Target, XisI protein from Cyanobacteriota: MDSLDNYYEVIKSILVEYAKLPYAHGKLERKLVIGEDRRNYVLLTVGELKGKRVHSCIVHLEVVGDKIWIHEDGLEDGITDDLLRAGIPQNKIVLGFYLPHIRRYTEFAVN
Starting binder, an 81-residue minibinder: SEKMKEKKEVEKLFYEANSLLYEALKKTKDPKEKKEIEDNIERLTAFFQDYLETGGDEDLGTAIIGNSKRKIKRYRKLLAQ

Predicted complex (target, then binder):
């Protein structure tokens, strides 16, 4: 079975649930964007807060080879526990928001 | 200062995480889980030692905070059972 299809189902399932969460102020919303090649997954915050436009990335995951790269993780508790609970092994996750020499201090893959 | 506040947070979270890891190590009987805990202690300790040696490198500090919070969350839940 292709790991890309499995990763797609896992990542989509997790991020859809985050996208459903309401904001206290009704002018903000979350949007999930999935690349057509099923490799890039972006969860955005969009809307307006205190009269200013908001457009920011909450989470950016990318499937590179057989691993899930986390390029951005702005979730309060992070997304790694969600991935682990869904059965993704530690050695298939890369904390891409760290420089390579920092990644070796984590329980996740360096690359 | 901002630097001093960051350093206090890094130290607080490191020591809390390290304490929980050692407590979990004492209670864990599964050899695979025991080795995982031992590896985490070694990694987090090396991380903190390098942080101190660099005079509080901001990238290391941020990574220690993230790593420590993950360990605190995981092992508090495990030890509370």
């Amino acid at each position: 079975m292709d790991s890309l299809d499995n990763y797609y189902e896992v990542i989509k399932s997790i991020l859809v649930e985050y996208a459903k969460l309401p904001y206290a102020h009704g002018k903000l919303e979350r949007k999930l964007v999935i690349g057509e090649d099923r490799r890039n997954y972006v969860l955005l915050t969009v809307g307006e807060l205190k009269g200013k436009r908001v457009h920011s990335c909450i989470v950016h995951l990318e499937v590179v080879g057989d691993k899930i790269w986390i390029h951005e993780d702005g979730l309060e508790d992070g997304i790694t526990d969600d991935l682990l609970r869904a059965g993704i092994p530690q050695n298939k996750i890369v904390l891409g928001f760290y420089l390579p020499h920092i990644r070796r201090y984590t329980e996740f893959a360096v690359n | 200062s901002e630097k001093m506040k960051e350093k206090k947070e890094v130290e607080k979270l490191f020591y809390e995480a390290n304490s929980l890891l050692y407590e979990a190590l004492k209670k864990t009987k599964d050899p695979k889980e025991k080795k995982e805990i031992e590896d985490n202690i070694e990694r987090l300790t090396a991380f903190f030692q390098d942080y101190l040696e660099t005079g509080g490198d901001e990238d290391l500090g941020t990574a220690i905070i993230g790593n420590s919070k993950r360990k605190i969350k995981r092992y508090r839940k495990l030890l509370a059972q």

The target site combined helix residues Thr80, Asp81, Leu84 and Ile102, the strand residue Leu95, and loop residues Asp77, Gln90, Phe97, Tyr98, Leu99, Arg104, Tyr105, Thr106 and Glu107. It therefore offered aromatic and greasy surface alongside negative charge at Asp77, Asp81 and Glu107. The binder faced it with its second and third helices. All structures and binding outcomes here were computed from predicted interfaces; nothing has been measured.

Each step below changed the best design so far, and a change was carried forward only if the prediction improved.

### Step 1: F47V

Per the run, F47V appeared to boost predicted binding by a wide margin, and it became the best design so far. Position 47 is on the binder's helix 2. With Phe47 the model found no placement it could trust, so there were no reliable old contacts to compare. With Val47 it did, and the valine rested against the target's Tyr105. A plausible reason is size: valine is still greasy but much smaller than phenylalanine, so it may fit more easily beside a large aromatic ring.

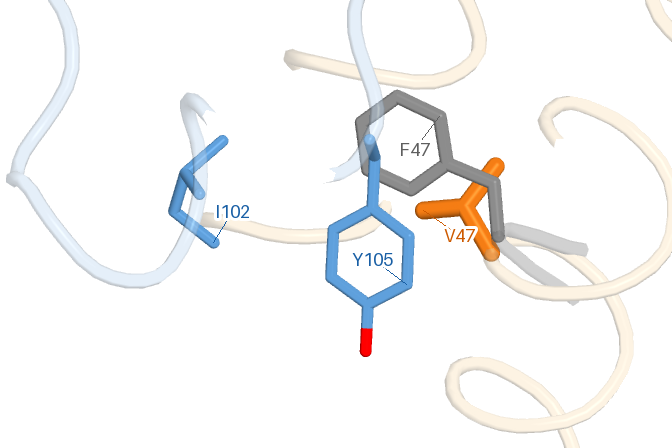
Close-up of F47V near the target's Ile102 and Tyr105, with the old side chain in gray, the new one in orange and the target's residues in blue. The close-ups each come from a single predicted structure, whose polar contacts are dashed; some don't hold up in repeat predictions, and the text doesn't count them.

### Step 2: E36K + D57E

For this binder, E36K + D57E was predicted to hinder binding severely, so neither change was kept. Glu36, on helix 2, had only grazed the target's Gln90, and Lys36 made no lasting contact. Residue 57, in a loop, did not touch the target reliably as either Asp or Glu. The contacts are too slight to explain so large a drop, and the two changes were not separated.

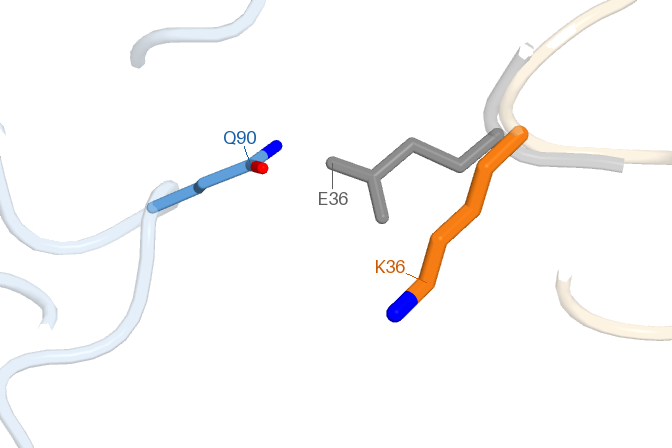
Close-up of E36K near the target's Gln90.

### Step 3: Q49K + I64A

Bottom line on Q49K + I64A: improved predicted binding, and both changes were carried forward. Residue 49 is on helix 2 and residue 64 on helix 3. Neither made a lasting target contact before or after, so the gain cannot be read from the interface. Any benefit was presumably indirect, and the pair gives no way to tell which change supplied it.

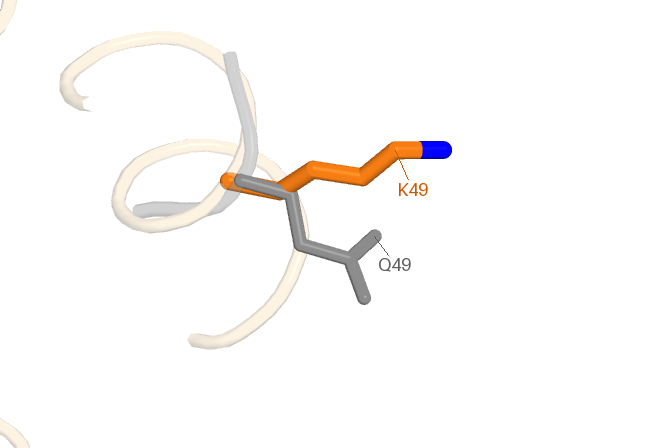
Close-up of Q49K, with no target residue close enough to be drawn.

### Step 4: D50W + R70F

Per the run, D50W + R70F appeared to compromise predicted binding badly, and the best design so far stayed in place. In that design, Asp50 on helix 2 hydrogen-bonded to the target's Tyr105 and rested against it. Arg70 on helix 3 formed a salt bridge with Glu107 and lay against Phe108. With both replaced, the model lost its trustworthy placement. One likely reason is that two large aromatics cannot replace the charges of Asp and Arg, though the two losses cannot be weighed separately.

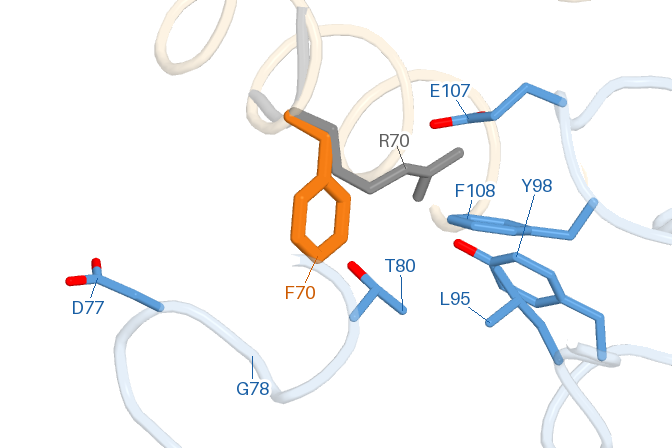
Close-up of R70F, with the variant laid onto the earlier design's pose, near the target's Asp77, Gly78, Thr80, Leu95, Tyr98, Glu107 and Phe108.

### Step 5: K73A

For this binder, K73A was predicted to help binding, and it was carried forward. Lys73, on helix 3, had formed salt bridges with the target's Asp77 and Asp81; Ala73 merely rested against Asp77. Meanwhile, the binder's Asn67 and Arg70 gained hydrogen bonds to Tyr98, and Arg74 settled against Asp81. Arg70 gave up Glu107 and Phe108. Perhaps the small alanine left its neighbors room to find better partners, making up for the lost charge.

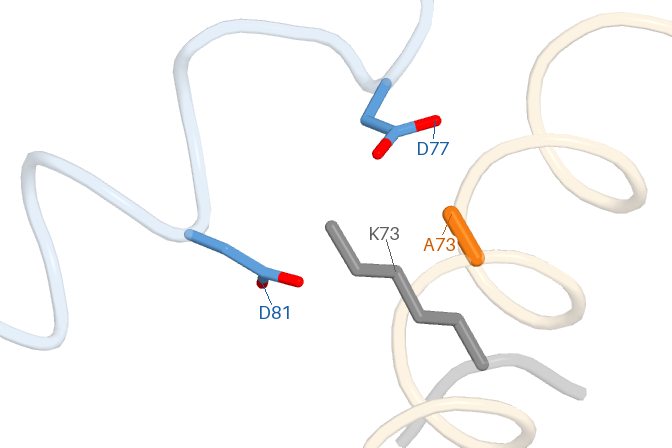
Close-up of K73A near the target's Asp77 and Asp81.

### Step 6: R43K + V47M

Bottom line on R43K + V47M: much poorer predicted binding, so both were dropped. Arg43, on helix 2, had touched Tyr105, Thr106 and Glu107 while its side chain hydrogen-bonded to the backbone of Thr106. Lys43 kept that bond and the Tyr105 contact but lost the rest. Met47, like Val47, still met Tyr105. Elsewhere, Asn67 lost its bond to Tyr105's backbone. Lysine's smaller charged group may simply cover less surface than arginine's, but methionine could also share the blame.

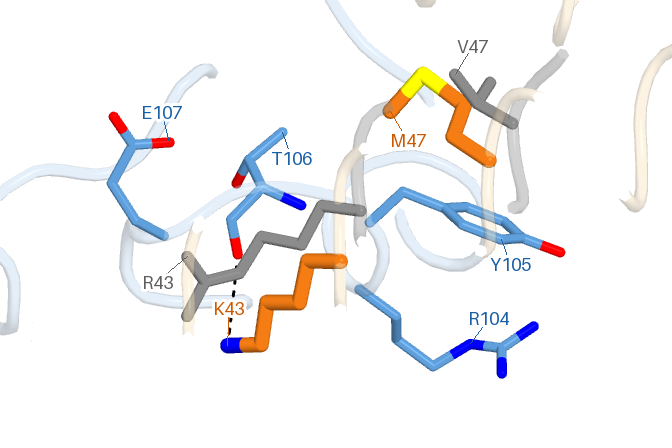
Close-up of R43K and V47M near the target's Arg104, Tyr105, Thr106 and Glu107.

### Step 7: K71R

Per the run, K71R appeared to compromise predicted binding strongly, and Lys71 was retained. On helix 3, Lys71 formed a salt bridge with the target's Glu107. Arg71 kept that bridge and also lay against Glu107. However, Arg70 swung back to Glu107 and Phe108, while Arg43 lost its contacts with Thr106 and Glu107. Since the charge was unchanged, the larger arginine may have crowded this spot and displaced its neighbors.

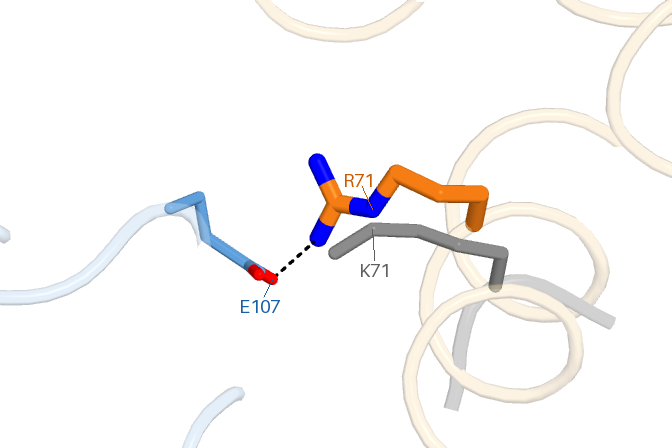
Close-up of K71R near the target's Glu107.

### Step 8: E36Q + D59E

For this binder, E36Q + D59E was predicted to be roughly binding-neutral, so the best design so far was left as it was. Glu36 had by now been hydrogen-bonding to Gln90, and Gln36 lost that contact. On helix 3, Asp59 had touched Ile102, while Glu59 touched both Leu99 and Ile102. The longer acid's extra contact may have offset the lost bond, or both effects may have been small.

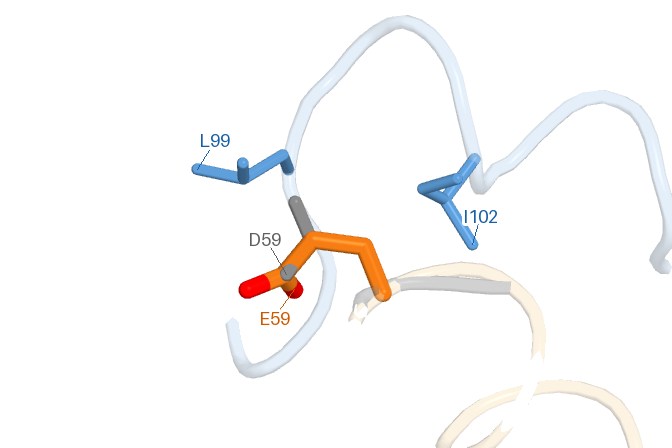
Close-up of D59E near the target's Leu99 and Ile102.

### Step 9: R70K

Bottom line on R70K: much poorer predicted binding, and Arg70 stayed. Arg70 had hydrogen-bonded to Tyr98. Lys70 instead bonded to Thr80 and to the backbone of Asp77, and formed a salt bridge with Asp81. On paper that is more contact, but Ala73 lost its touch on Asp77 and Arg74 no longer rested against Asp81. The new lysine may have competed with Arg74 for the same negative charge.

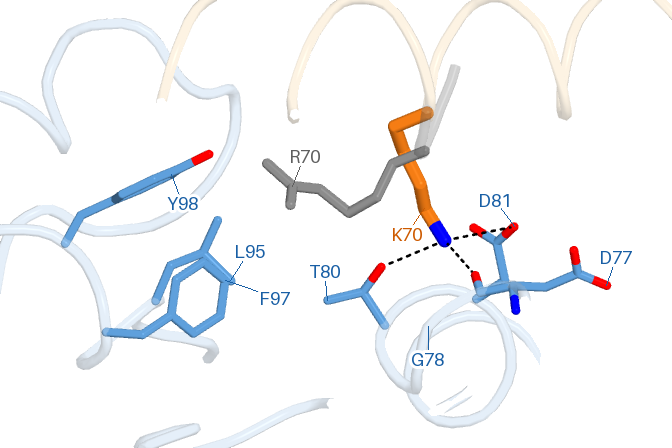
Close-up of R70K near the target's Asp77, Gly78, Thr80, Asp81, Leu95, Phe97 and Tyr98.

### Step 10: V47A

Per the run, V47A appeared to compromise predicted binding by a wide margin, so Val47 remained. Ala47 still touched Tyr105, but Arg43 lost both its contact with Tyr105 and its bond to Thr106's backbone. Arg70 shifted to Glu107 and Phe108. Alanine offers less greasy surface than valine, which may have weakened the hold on Tyr105.

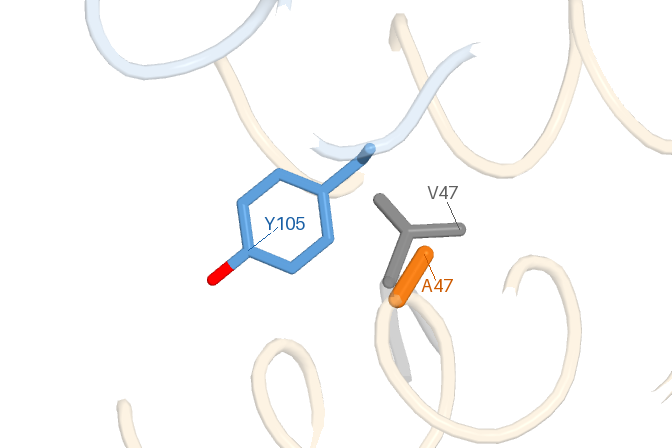
Close-up of V47A near the target's Tyr105.

### Step 11: V47T

For this binder, V47T was predicted to hinder binding, though not as drastically as V47A, and it was not adopted. Thr47 still rested against Tyr105, but the neighboring Ala46 did not, and Asn67 lost its bond to Tyr98. Threonine is close to valine in size but carries a polar hydroxyl, so the likely cost was greasiness rather than fit.

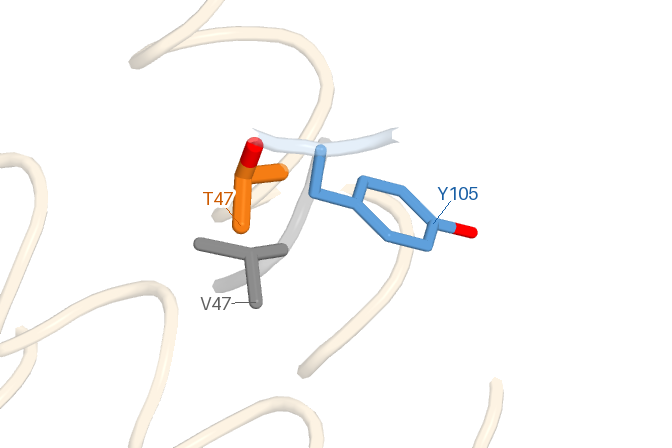
Close-up of V47T near the target's Tyr105.

### Step 12: N40R

Bottom line on N40R: much poorer predicted binding, and Asn40 was kept. Asn40, on helix 2, had only skimmed Glu107. Arg40 formed a salt bridge with Glu107 and a hydrogen bond to Gln90, and Arg43 gained a bond to Arg104's backbone. In exchange, Glu36 lost Gln90 and Asn67 lost Tyr98. Lys71 already paired with Glu107, so a second positive charge there may have added little while disturbing the rest.

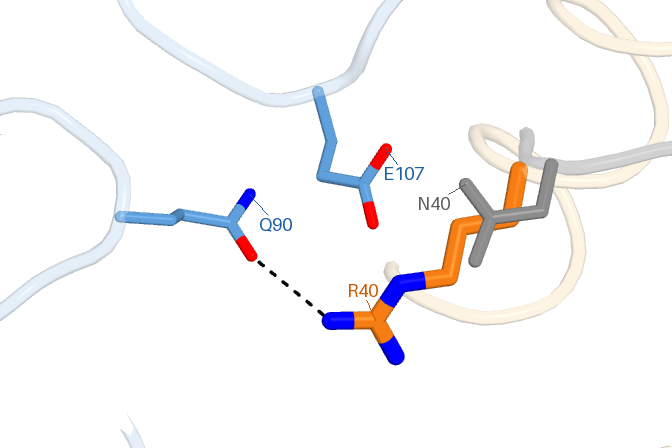
Close-up of N40R near the target's Gln90 and Glu107.

### Step 13: V47M + N67A

Per the run, V47M + N67A appeared to compromise predicted binding severely, and neither change was kept. Met47 still met Tyr105. Asn67, on helix 3, had hydrogen-bonded to Tyr98 and to Tyr105's backbone; Ala67 just grazed Tyr98. Arg43 and Ala46 also lost contact with Tyr105. Alanine's side chain cannot form hydrogen bonds, a probable part of the loss, but methionine's share is unknown.

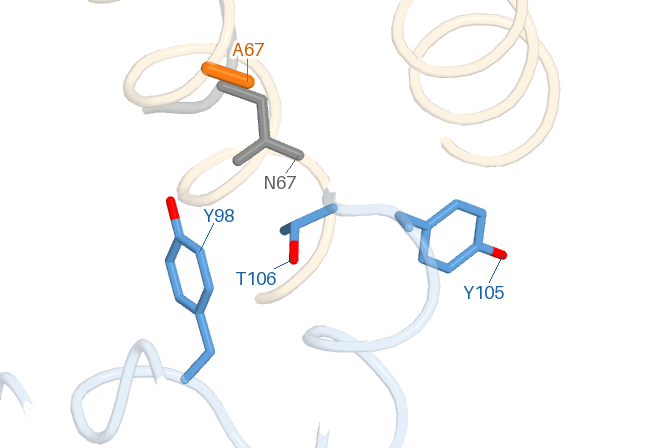
Close-up of N67A near the target's Tyr98, Tyr105 and Thr106.

### Step 14: D59E

For this binder, D59E alone was predicted to be about binding-neutral, so Asp59 stayed. Glu59 again touched Leu99 as well as Ile102, where Asp59 had touched only Ile102. The two acids carry the same charge, which may be why the swap mattered so little. The extra contact brought no visible gain.

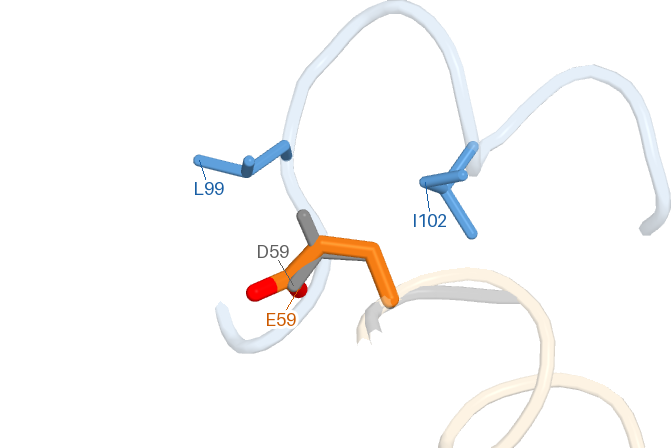
Close-up of D59E on its own near the target's Leu99 and Ile102.

### Step 15: R74M

Bottom line on R74M: far poorer predicted binding, and Arg74 was kept. On helix 3, Arg74 had rested against the target's Asp81 and formed a salt bridge with it. With Met74 the model had no placement it could rely on. Methionine is long but uncharged, so it cannot answer Asp81's negative charge, the likeliest reason for the fall.

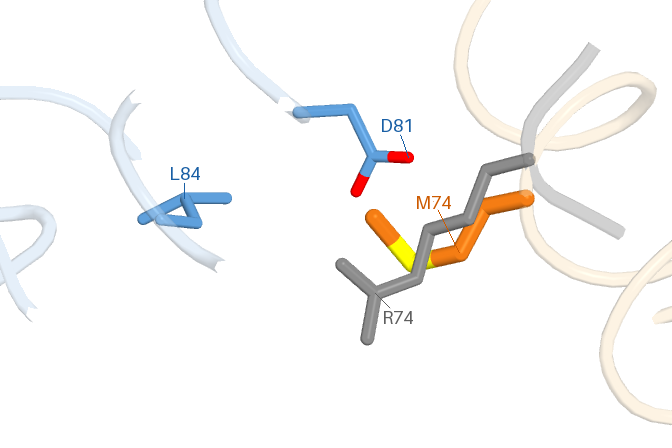
Close-up of R74M near the target's Asp81 and Leu84.

### Step 16: R43Y + A63I

Per the run, R43Y + A63I appeared to compromise predicted binding heavily, and both were rejected. Arg43 had spanned Tyr105, Thr106 and Glu107, while Ala63, on helix 3, had rested against Tyr98. With both changed, the binder's placement became unreliable. Tyrosine lacks arginine's positive charge and isoleucine is bulkier than alanine; either could have done the damage.

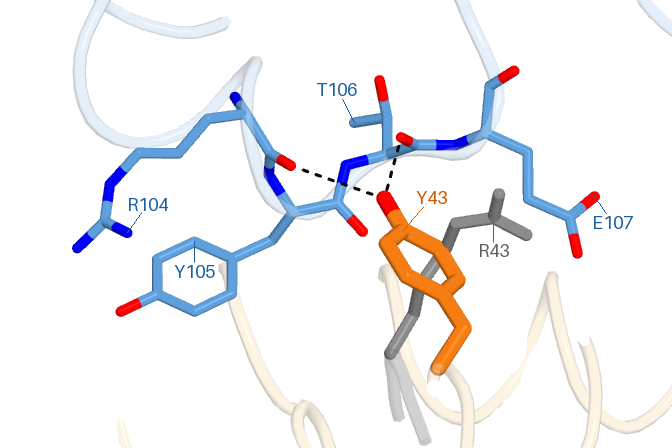
Close-up of R43Y near the target's Arg104, Tyr105, Thr106 and Glu107.

### Step 17: A46V

For this binder, A46V was predicted to hinder binding greatly, so Ala46 remained. Both Ala46 and Val46, on helix 2, touched Tyr105, but with valine in place Arg43 lost its own contact with that residue. The added bulk may have pushed Arg43 aside.

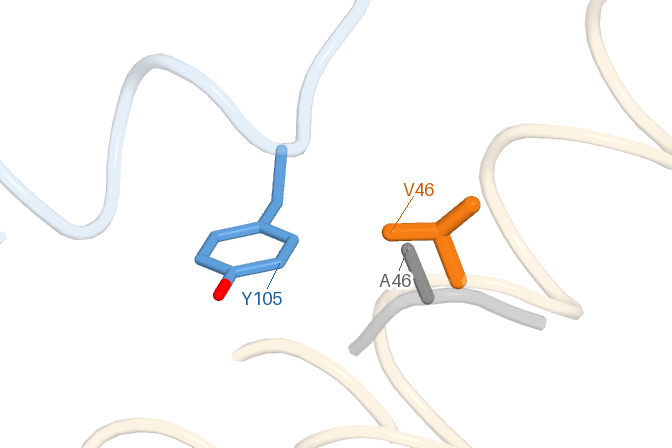
Close-up of A46V near the target's Tyr105.

### Step 18: L60K

Bottom line on L60K: much poorer predicted binding, and Leu60 was kept. On helix 3, Leu60 had touched Ile102 and Tyr105. Lys60 kept only Tyr105, and the whole binder shifted. Thr62 and Ala63 gained contacts, while Arg43 and Ala46 lost Tyr105. A charged lysine probably suits this greasy spot poorly.

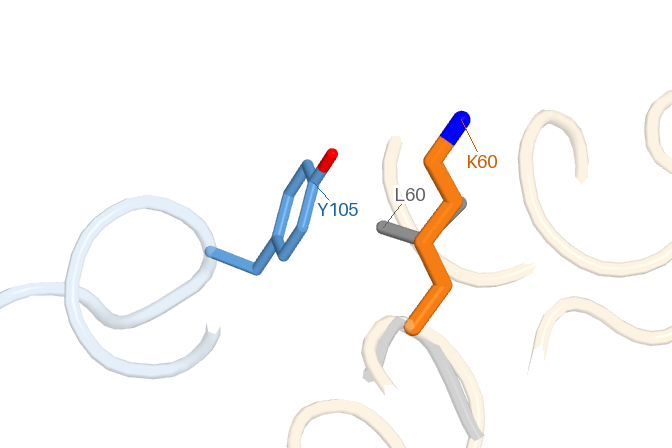
Close-up of L60K near the target's Tyr105, with the old binder laid onto the new pose.

### Step 19: V47L + A63G

Per the run, V47L + A63G appeared to compromise predicted binding severely, so neither was adopted. Val47 had rested against Tyr105 and Ala63 against Tyr98; with both changed, the model no longer gave a dependable placement. Glycine has no side chain to offer Tyr98, which may have contributed, but leucine's effect was not isolated.

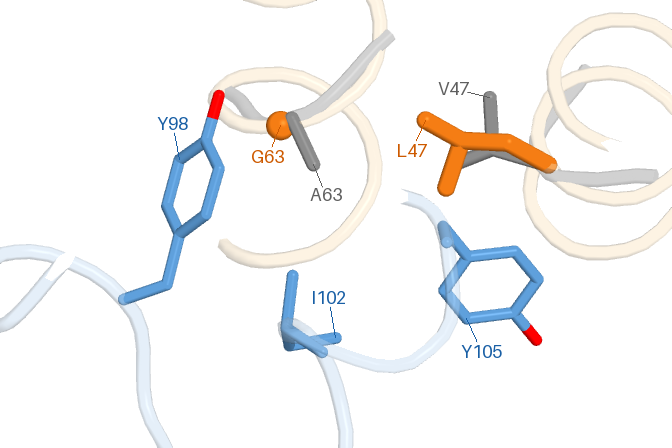
Close-up of V47L and A63G, with the variant laid onto the earlier design's pose, near the target's Tyr98, Ile102 and Tyr105.

### The best design overall

The overall best was the design from step 5, carrying F47V + Q49K + I64A + K73A. It was predicted to bind far better than the start.

Final binder: SEKMKEKKEVEKLFYEANSLLYEALKKTKDPKEKKEIEDNIERLTAVFKDYLETGGDEDLGTAAIGNSKRKIARYRKLLAQ

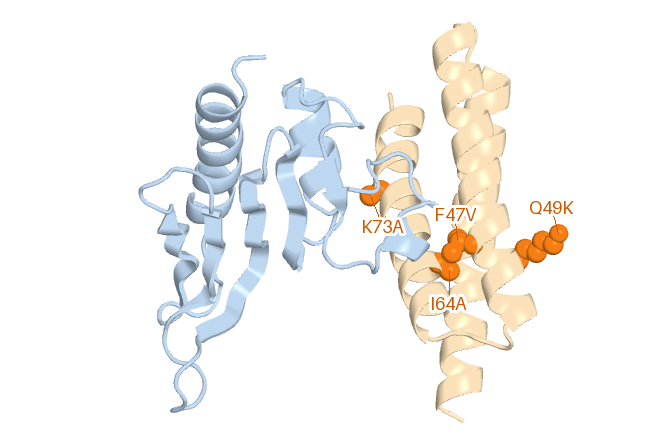
The whole final complex, with the target in pale blue, the binder in pale orange and the side chains that differ from the start as orange spheres.

### What this target wants from a binder

The predictions favor a compact, greasy contact around the target's Tyr105. Valine was the best residue tried at position 47: alanine and threonine fared worse alone, and methionine and leucine appeared only in losing pairs. Small alanine was favored over valine at 46, and greasy leucine over lysine at 60. Alanine at 63 looks suitable beside Tyr98, though its replacements were never tested alone.

Around this center, the predictions favor specific charged residues. Arg74 suits Asp81, Lys71 suits Glu107, and Arg70 suits Tyr98; even swapping lysine and arginine at 70 or 71 was costly. Arg43 and Asn67 appear useful for their hydrogen bonds, and Asp50 for its bond to Tyr105, but those three were changed only in pairs. Position 59 accepts either acid.

More charge was not automatically better: alanine beat lysine at 73, and arginine at 40 gained contacts yet lost ground. The predictions advise against adding bulk or charge that disturbs neighboring contacts. The gain from Q49K + I64A, away from the interface, remains unexplained.